The target was a DUF739 domain-containing protein.

Target sequence: MYQYFHKLRVRFAELEMKQGEVAKRANMAESTLTARMTGRLPWNGDEIARVAKVVDIPTDQIGTFFFEDAPKEYKKKGA

Starting minibinder sequence: SKLKEVNKYAAEFFEVIRNVEENKGKAKKLLKKIKKYLSKLDKEFGNFLDEILEKIDKGKFDEKYKDKVFSKSNKYFQKLYNKIKEEQ

Here is the predicted structure of the unmutated complex.
Amino acid sequence: MYQYFHKLRVRFAELEMKQGEVAKRANMAESTLTARMTGRLPWNGDEIARVAKVVDIPTDQIGTFFFEDAPKEYKKKGA
Amino acid sequence: SKLKEVNKYAAEFFEVIRNVEENKGKAKKLLKKIKKYLSKLDKEFGNFLDEILEKIDKGKFDEKYKDKVFSKSNKYFQKLYNKIKEEQ
């Protein structure tokens, strides 16, 4: 059971896209997307915009997919 | 609702920040609109928007600063979104 970004993971599955394909289409390394999805490192806004576009998340739902189910704090300081 | 407005502004903000160099006027116009909305909700975020506007005005909005903006603004939007969601 994944702890973070559950709705986003469901969205990937609805589109039949594995994380590797999402990363490729969002111009991200798959390891980078994995770090975001597991909650190890924070998203930046450009990454959110790119992934949201790839998986057709409407602008009025950004918070639902990226903010509601995110870590409130990260264990090491963000870069 | 307030949550829908925050989501809309976050999406528009990230799009505009990606393209500041291509249309500084459009970027400044949107950032001022967002600041007007945000200044009563989060003073620190409002102050950060002033910093961004100053960097654009002075021609100091480079790629390194853009990366900083993407990181800090995301943290501000997440904090604001979740604060408003808790109040509902």

Structures and outcomes alike came from computational prediction, not from measurement at the bench.

The first mutant combined N7S and Y81A. In binder helix 1, N7 had hydrogen-bonded to the backbone of target D60 and G63 and rested against D60, Q61 and I62. In helix 4, Y81 had lain against target G63, F67 and E68 and hydrogen-bonded to E68. The predicted effect was strongly unfavorable for binding, so the starting design remained the incumbent. The mutant could not be placed reliably on the target. Removing the large tyrosine ring was a plausible cause, but this pairing did not separate the substitutions.

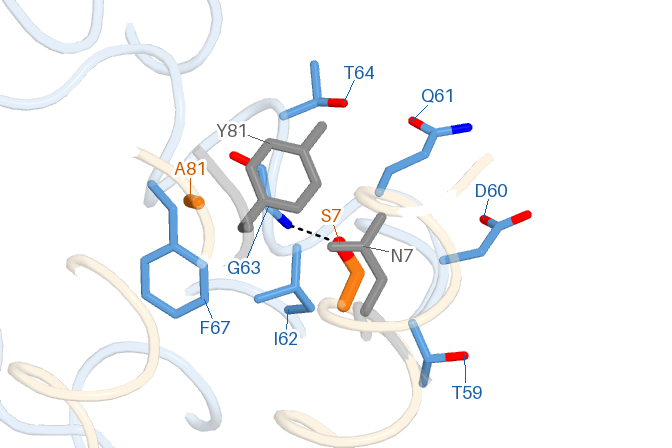
N7S and Y81A, with old side chains in gray, new ones in orange, and target residues including D60, G63 and F67 in blue. Each close-up shows one of several predicted models, with close polar atoms joined by dashes; some don't hold up in repeat predictions, and the text doesn't count them.

The next mutant carried F14Y and N82T. Binder F14 had rested on target G45, and N82 had hydrogen-bonded to the backbone of target F67. After these substitutions, the binder was predicted to lose affinity relative to the incumbent. Y14 still met G45, while T82 made no lasting contact. The cost could have come from the added hydroxyl at 14, the shorter reach at 82, or both.

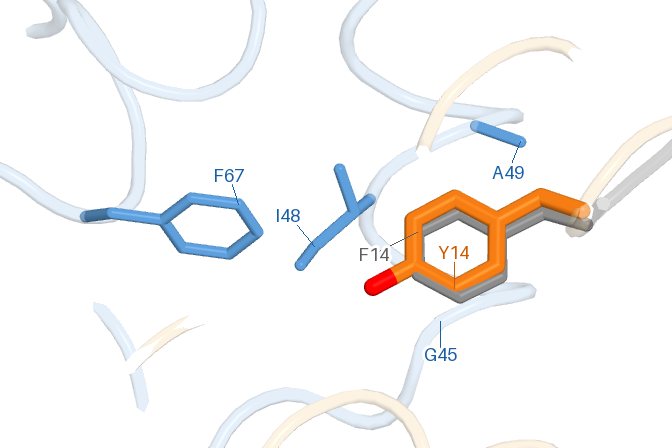
F14Y beside target G45, I48, A49 and F67.

K8R and N82F were tried together. Binder K8 had only grazed target T59, while N82 had its hydrogen bond to the target F67 backbone. Predicted outcome: a gain of affinity, and both substitutions were carried forward. R8 lay against target D60 and formed a salt bridge with it, and F82 contacted target F67 and E68. Elsewhere, binder F14 picked up target I48, while Q78 lost a hydrogen bond to the target P71 backbone and K85 stopped packing against E68. The new charge pair and the aromatic contact may each have contributed.

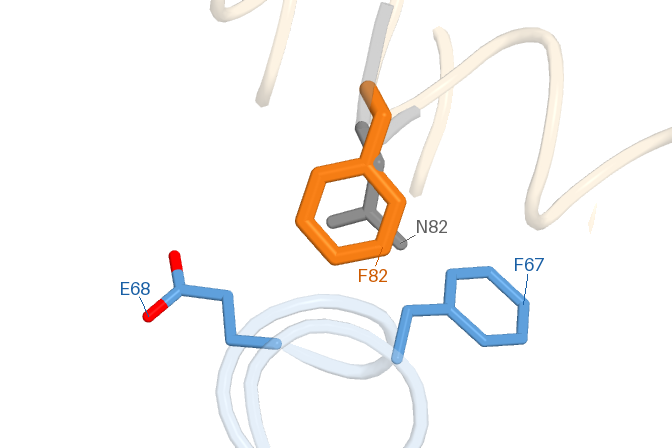
N82F with target F67 and E68.

R8W replaced the arginine that had paired with target D60. Its computed effect on binding was strongly unfavorable. W8 merely brushed target T59, and the salt bridge was gone. A bulky neutral ring was apparently a poor substitute for a flexible, positive side chain beside this acidic loop.

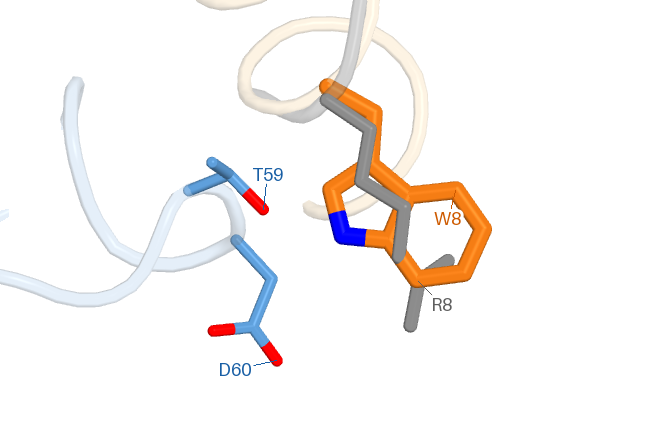
R8W near target T59 and D60.

Q78L changed a helix 4 glutamine that had leaned on target F67. After Q78L, the binder showed a large modelled loss in affinity against the incumbent. L78 kept F67 and reached target Y74 and K75, but binder N7 lost target Q61 and I62, and F14 lost I48. The extra local packing may have come at the expense of how helix 1 was seated.

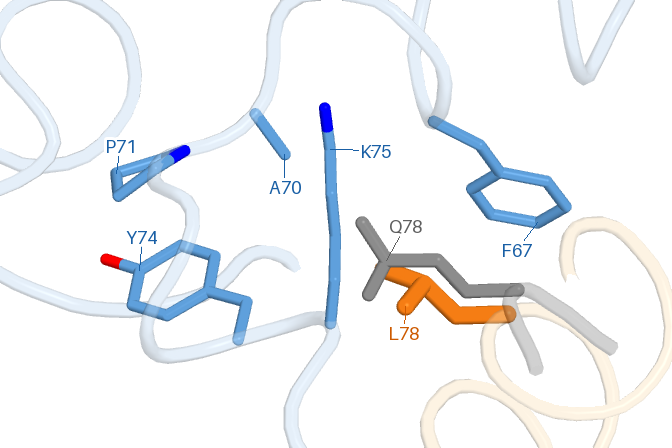
Q78L among target F67, P71, Y74 and K75.

A11G, S71L and Q78H made up the next mutant. Binder A11 had sat against target T59, S71 had skimmed target N44, and Q78 had contacted target F67. The combination was predicted to be highly unfavorable for binding. G11 only grazed target T59 and I62, and L71 remained marginal at N44. H78 met target F67, K72 and Y74 and hydrogen-bonded to the P71 backbone. Binder K4 and N7 let go of target D60, N7 gained contacts with G63 and T64, and binder A10 reached F67. Helix 1 seemed to have shifted, perhaps loosened by glycine, though no substitution could be singled out.

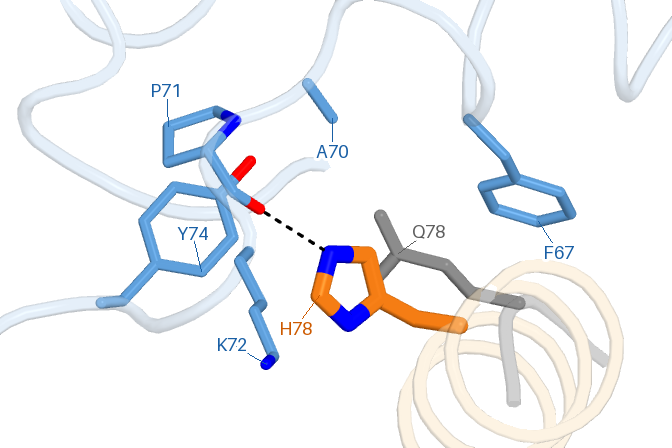
Q78H with target F67, P71, K72 and Y74.

F70P was paired with Q78M. Binder F70, in helix 4, had covered target N44, G45 and D46, with a main-chain hydrogen bond to G45, and Q78 had touched target F67. After the pair, the binder was expected to fall far below the incumbent in affinity. P70 retained the hydrogen bond but no longer packed against G45, and M78 met target F67 and Y74. Binder N7 lost target Q61 and F14 lost I48, as with Q78L. Losing the aromatic ring, straining the helix with proline or altering position 78 could each have mattered.

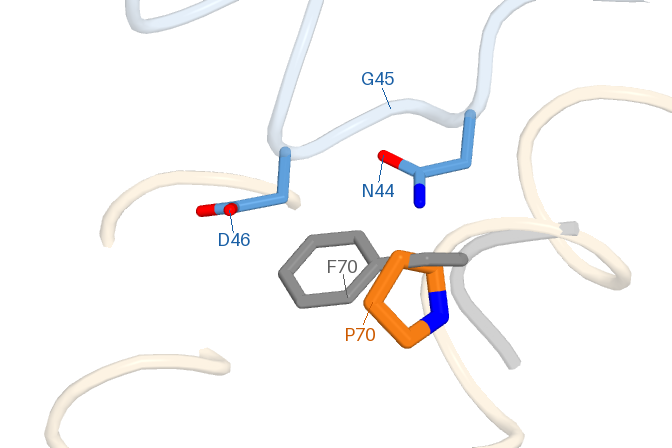
F70P beside target N44, G45 and D46.

N74G removed a helix 4 side chain that had hydrogen-bonded to the backbone of target W43. Predicted outcome: a loss of affinity. G74 made only a glancing contact with target F67. Giving up a polar link to this loop, with nothing added in compensation, probably accounted for the decline.

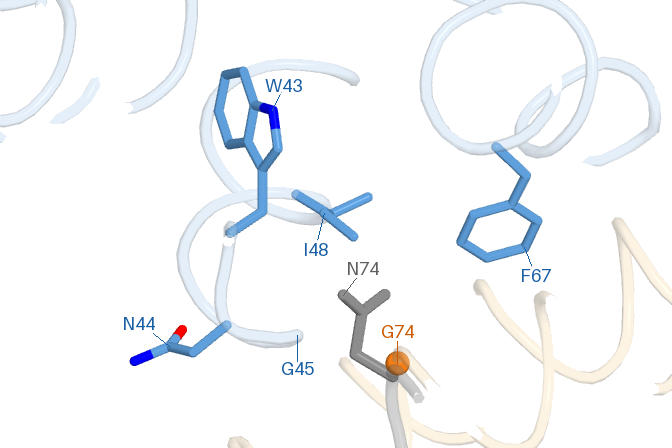
N74G near target W43, N44, G45 and F67.

R8K, F70L and N74D came together. Binder R8 had paired with target D60, F70 had covered target N44 through D46, and N74 had bonded to the target W43 backbone. The modelled effect was severely unfavorable for binding. No dependable bound arrangement emerged, so the new contacts could not be read. The substitutions disturbed both binding helices at once, and their individual costs were unresolved.

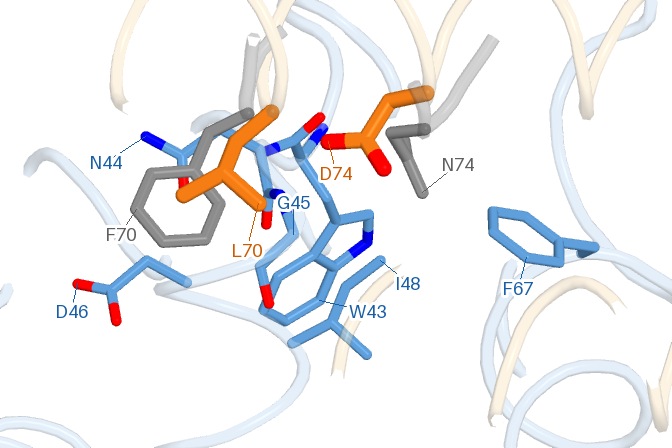
N74D and F70L with target W43, N44, G45 and D46.

N7I replaced the asparagine that had hydrogen-bonded to the backbone of target D60 and G63. After N7I, predicted affinity dropped far below the incumbent's. The binder had no reliable placement. The branched, nonpolar isoleucine side chain cannot form hydrogen bonds, and it likely fitted poorly against this stretch of target backbone.

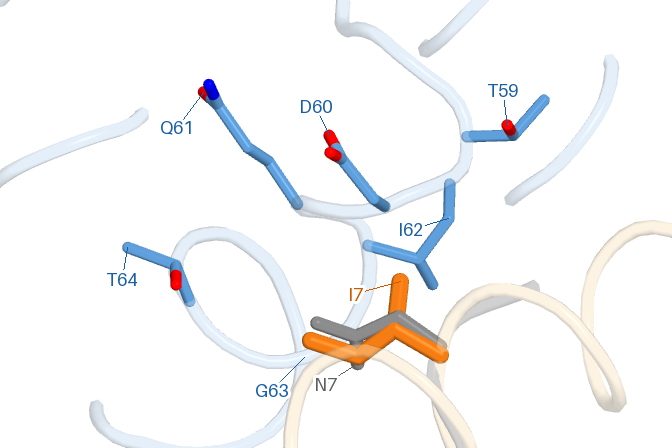
N7I, laid onto the earlier design's pose, beside target D60, Q61, I62 and G63.

R18T changed the helix 1 arginine that had formed a salt bridge with target D46. The computed outcome was a large loss of affinity. T18 had no persistent partner on the target. Threonine is short and uncharged, so the result suggested that the charge pair with D46 was an important anchor.

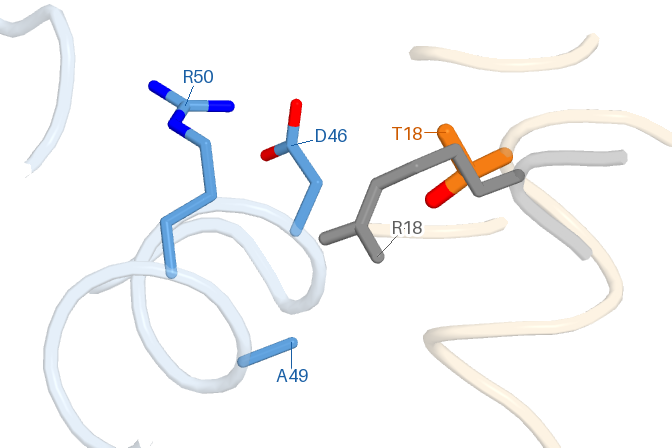
R18T near target D46, A49 and R50.

Y81Q exchanged the tyrosine that had lain across target G63, F67 and E68 and hydrogen-bonded to E68. The predicted effect on binding was very unfavorable. The complex could not be modelled with confidence. Glutamine can still make hydrogen bonds, which pointed to the broad aromatic ring as the missing feature.

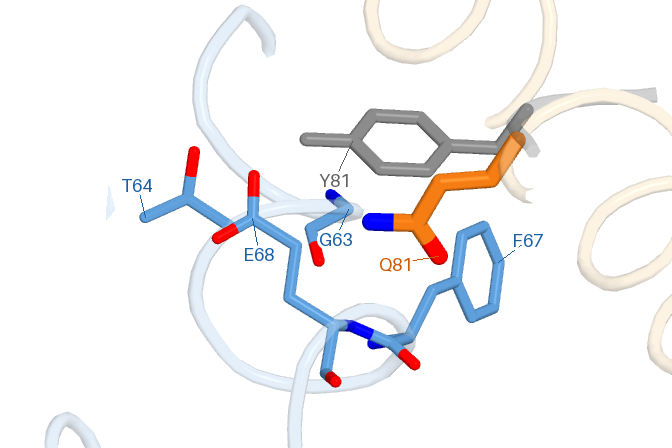
Y81Q, superimposed on the earlier design's pose, with target G63, T64, F67 and E68.

N74D was then tried alone, at the asparagine that had bonded to the target W43 backbone. After this substitution, the binder showed a steep computed loss in affinity relative to the incumbent. D74 only skimmed target W43, N44, G45, I48 and F67. Aspartate lacks the amide's hydrogen-bond donor and probably left an unpaired charge in the interface, which would explain why it fared worse than glycine.

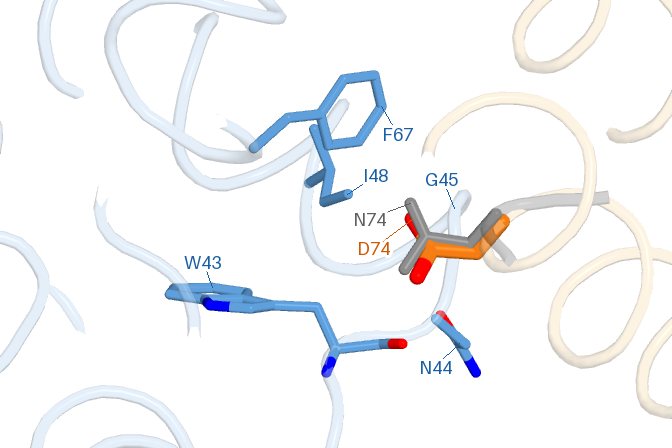
N74D among target W43, N44, G45, I48 and F67.

F14L and Y81R were combined. Binder F14 had rested on target G45 and I48, and Y81 on target G63, F67 and E68. Predicted outcome: a large loss of affinity. No trustworthy binding geometry was found. Any attraction between R81 and target E68 was apparently not enough to offset the missing rings. The result agreed with the other Y81 replacements, although the share due to F14L was unknown.

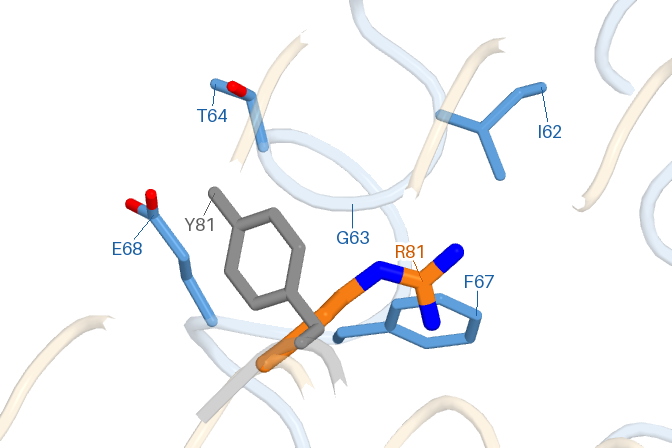
Y81R, placed on the earlier design's pose, near target G63, F67 and E68.

N7S was tried by itself. Binder N7 had contacted target D60, Q61 and I62 and bonded to the backbone of D60 and G63. The computed effect was favorable for binding, and N7S joined K8R and N82F in the incumbent. S7 kept the G63 hydrogen bond and the packing against D60 and I62, while binder R8 gained target T59 and A10 gained target F67. A smaller polar residue may have let helix 1 settle closer. This also implicated Y81A in the first mutant's loss, though the background had since changed.

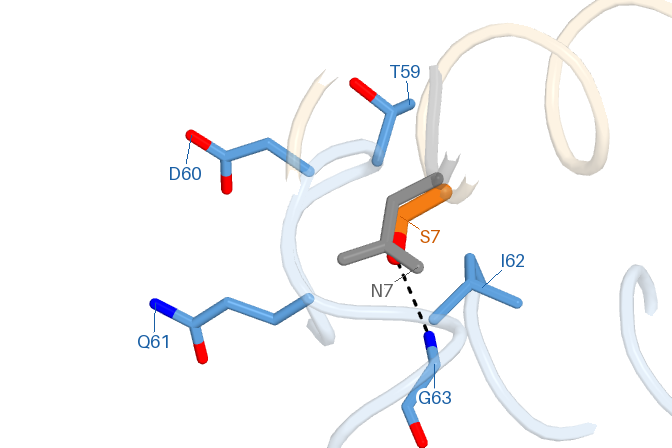
N7S beside target T59, D60, I62 and G63.

S7V replaced that serine, which had touched target D60 and I62 and bonded to the G63 backbone. After S7V, the binder was predicted to have far lower affinity than the incumbent. It found no convincing position on the target. Valine, like isoleucine, is branched near the backbone and has no polar group, reinforcing the inference that this site needed a compact hydrogen-bonding residue.

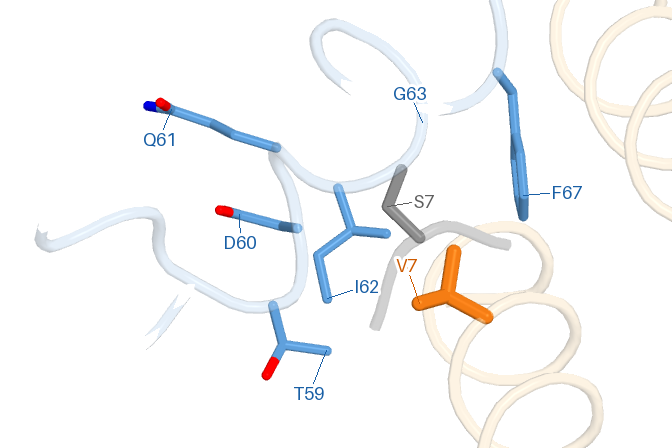
S7V with target D60, Q61, I62 and G63.

S71D, N74G and K75L were introduced together in helix 4. Binder S71 had grazed target N44, N74 had contacted N44 and bonded to the W43 backbone, and binder K75 had lacked a steady partner. The modelled outcome was a gain of affinity, and all three were carried forward. D71 hydrogen-bonded to target N44, L75 nestled against target P42 and Y74, and G74 lightly touched target W43, G45 and F67. Binder A10 lost its F67 contact. Since N74G alone had been unfavorable in an earlier incumbent, the new polar and hydrophobic contacts probably outweighed its cost, or made use of the room it left.

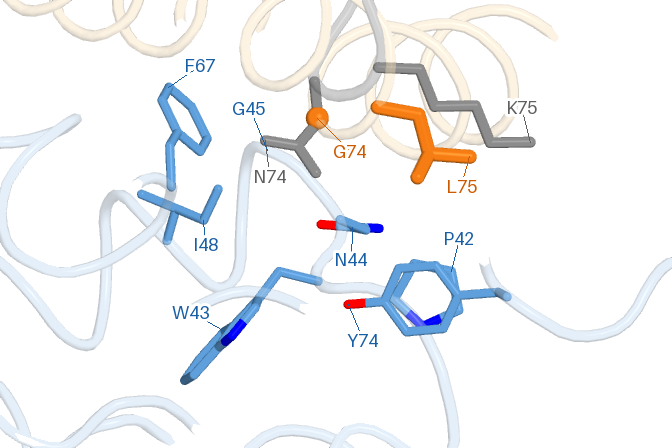
N74G and K75L near target P42, W43, N44 and Y74.

R18I replaced the arginine paired with target D46. Its predicted effect was unfavorable for binding. I18 just brushed target A49, and a salt bridge appeared between binder E15 and target K53. That new pair seemingly did not make up for the D46 interaction, which threonine had also lost.

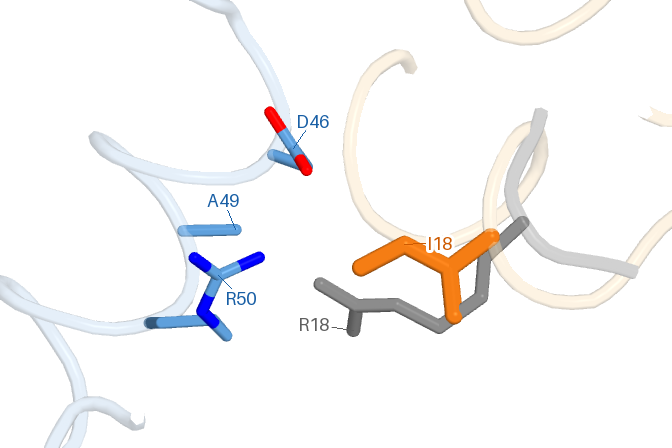
R18I beside target D46, A49 and R50.

N47K, in binder helix 3, was combined with D67K, in helix 4. Neither original residue had made a sustained target contact. After these substitutions, the binder showed approximate parity with the incumbent in predicted affinity, and they were not kept. Neither lysine engaged the target, so the added positive charge was presumably too remote to matter.

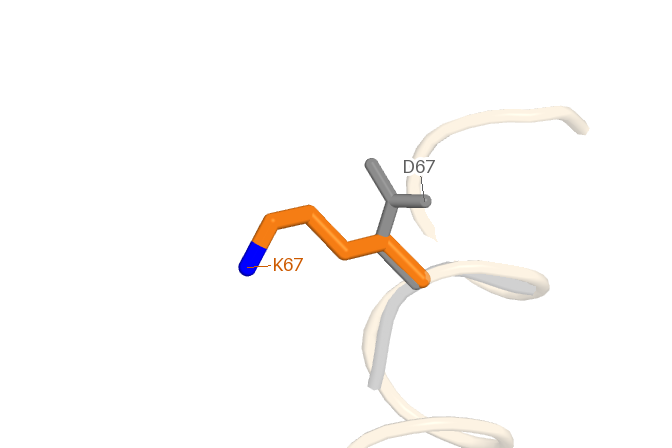
D67K on the binder, with no target residue close enough to be drawn.

The best design overall carried N7S, K8R, S71D, N74G, K75L and N82F. It was predicted to bind far better than the starting design, with a confidently modelled interface.

Final sequence: SKLKEVSRYAAEFFEVIRNVEENKGKAKKLLKKIKKYLSKLDKEFGNFLDEILEKIDKGKFDEKYKDKVFDKSGLYFQKLYFKIKEEQ

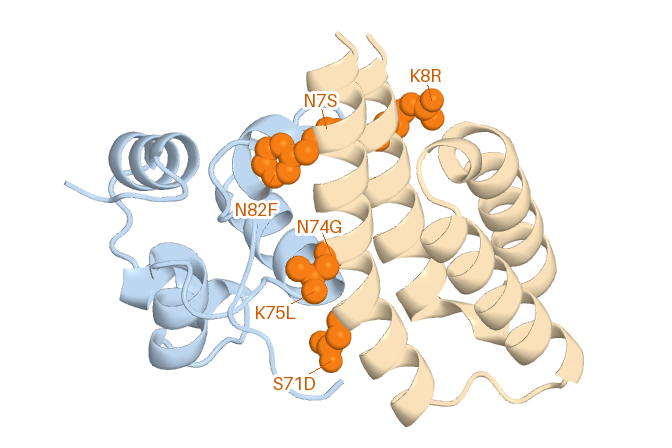
The whole final complex, with the target in pale blue, the binder in pale orange and side chains that differ from the start as orange spheres.

The predictions favored a binder that held this target with helices 1 and 4. On helix 1, they preferred a small polar side chain at 7 to hydrogen-bond with the target G63 backbone, and arginine at 18 to pair with target D46. Binder K4, A11 and F14 supplied packing against target D60, T59 and the G45/I48 patch, respectively. Arginine was the preferred residue at 8, although in the final complex it made a main-chain hydrogen bond with target T59 rather than the earlier salt bridge.

On helix 4, the predictions favored aromatic residues: F70 over target N44 through D46, F77 against F67, F82 against E68 and K72, and especially Y81 across G63, F67 and E68. Around these, binder Q78 met target F67 and the P71 backbone, and K85 paired with target E68. A hydrogen-bond acceptor at 71 for target N44 and a hydrophobic residue at 75 for target P42 and Y74 were favored as a set with G74.

The predictions argued against branched nonpolar residues at binder position 7, tryptophan at 8, short neutral residues at 18, aspartate or an uncompensated glycine at 74, and removal of the ring at 81. Every mutant that replaced Q78 also fared much worse despite touching more of the target at that position, so added local contact was a poor guide when helix 1 lost contacts in exchange.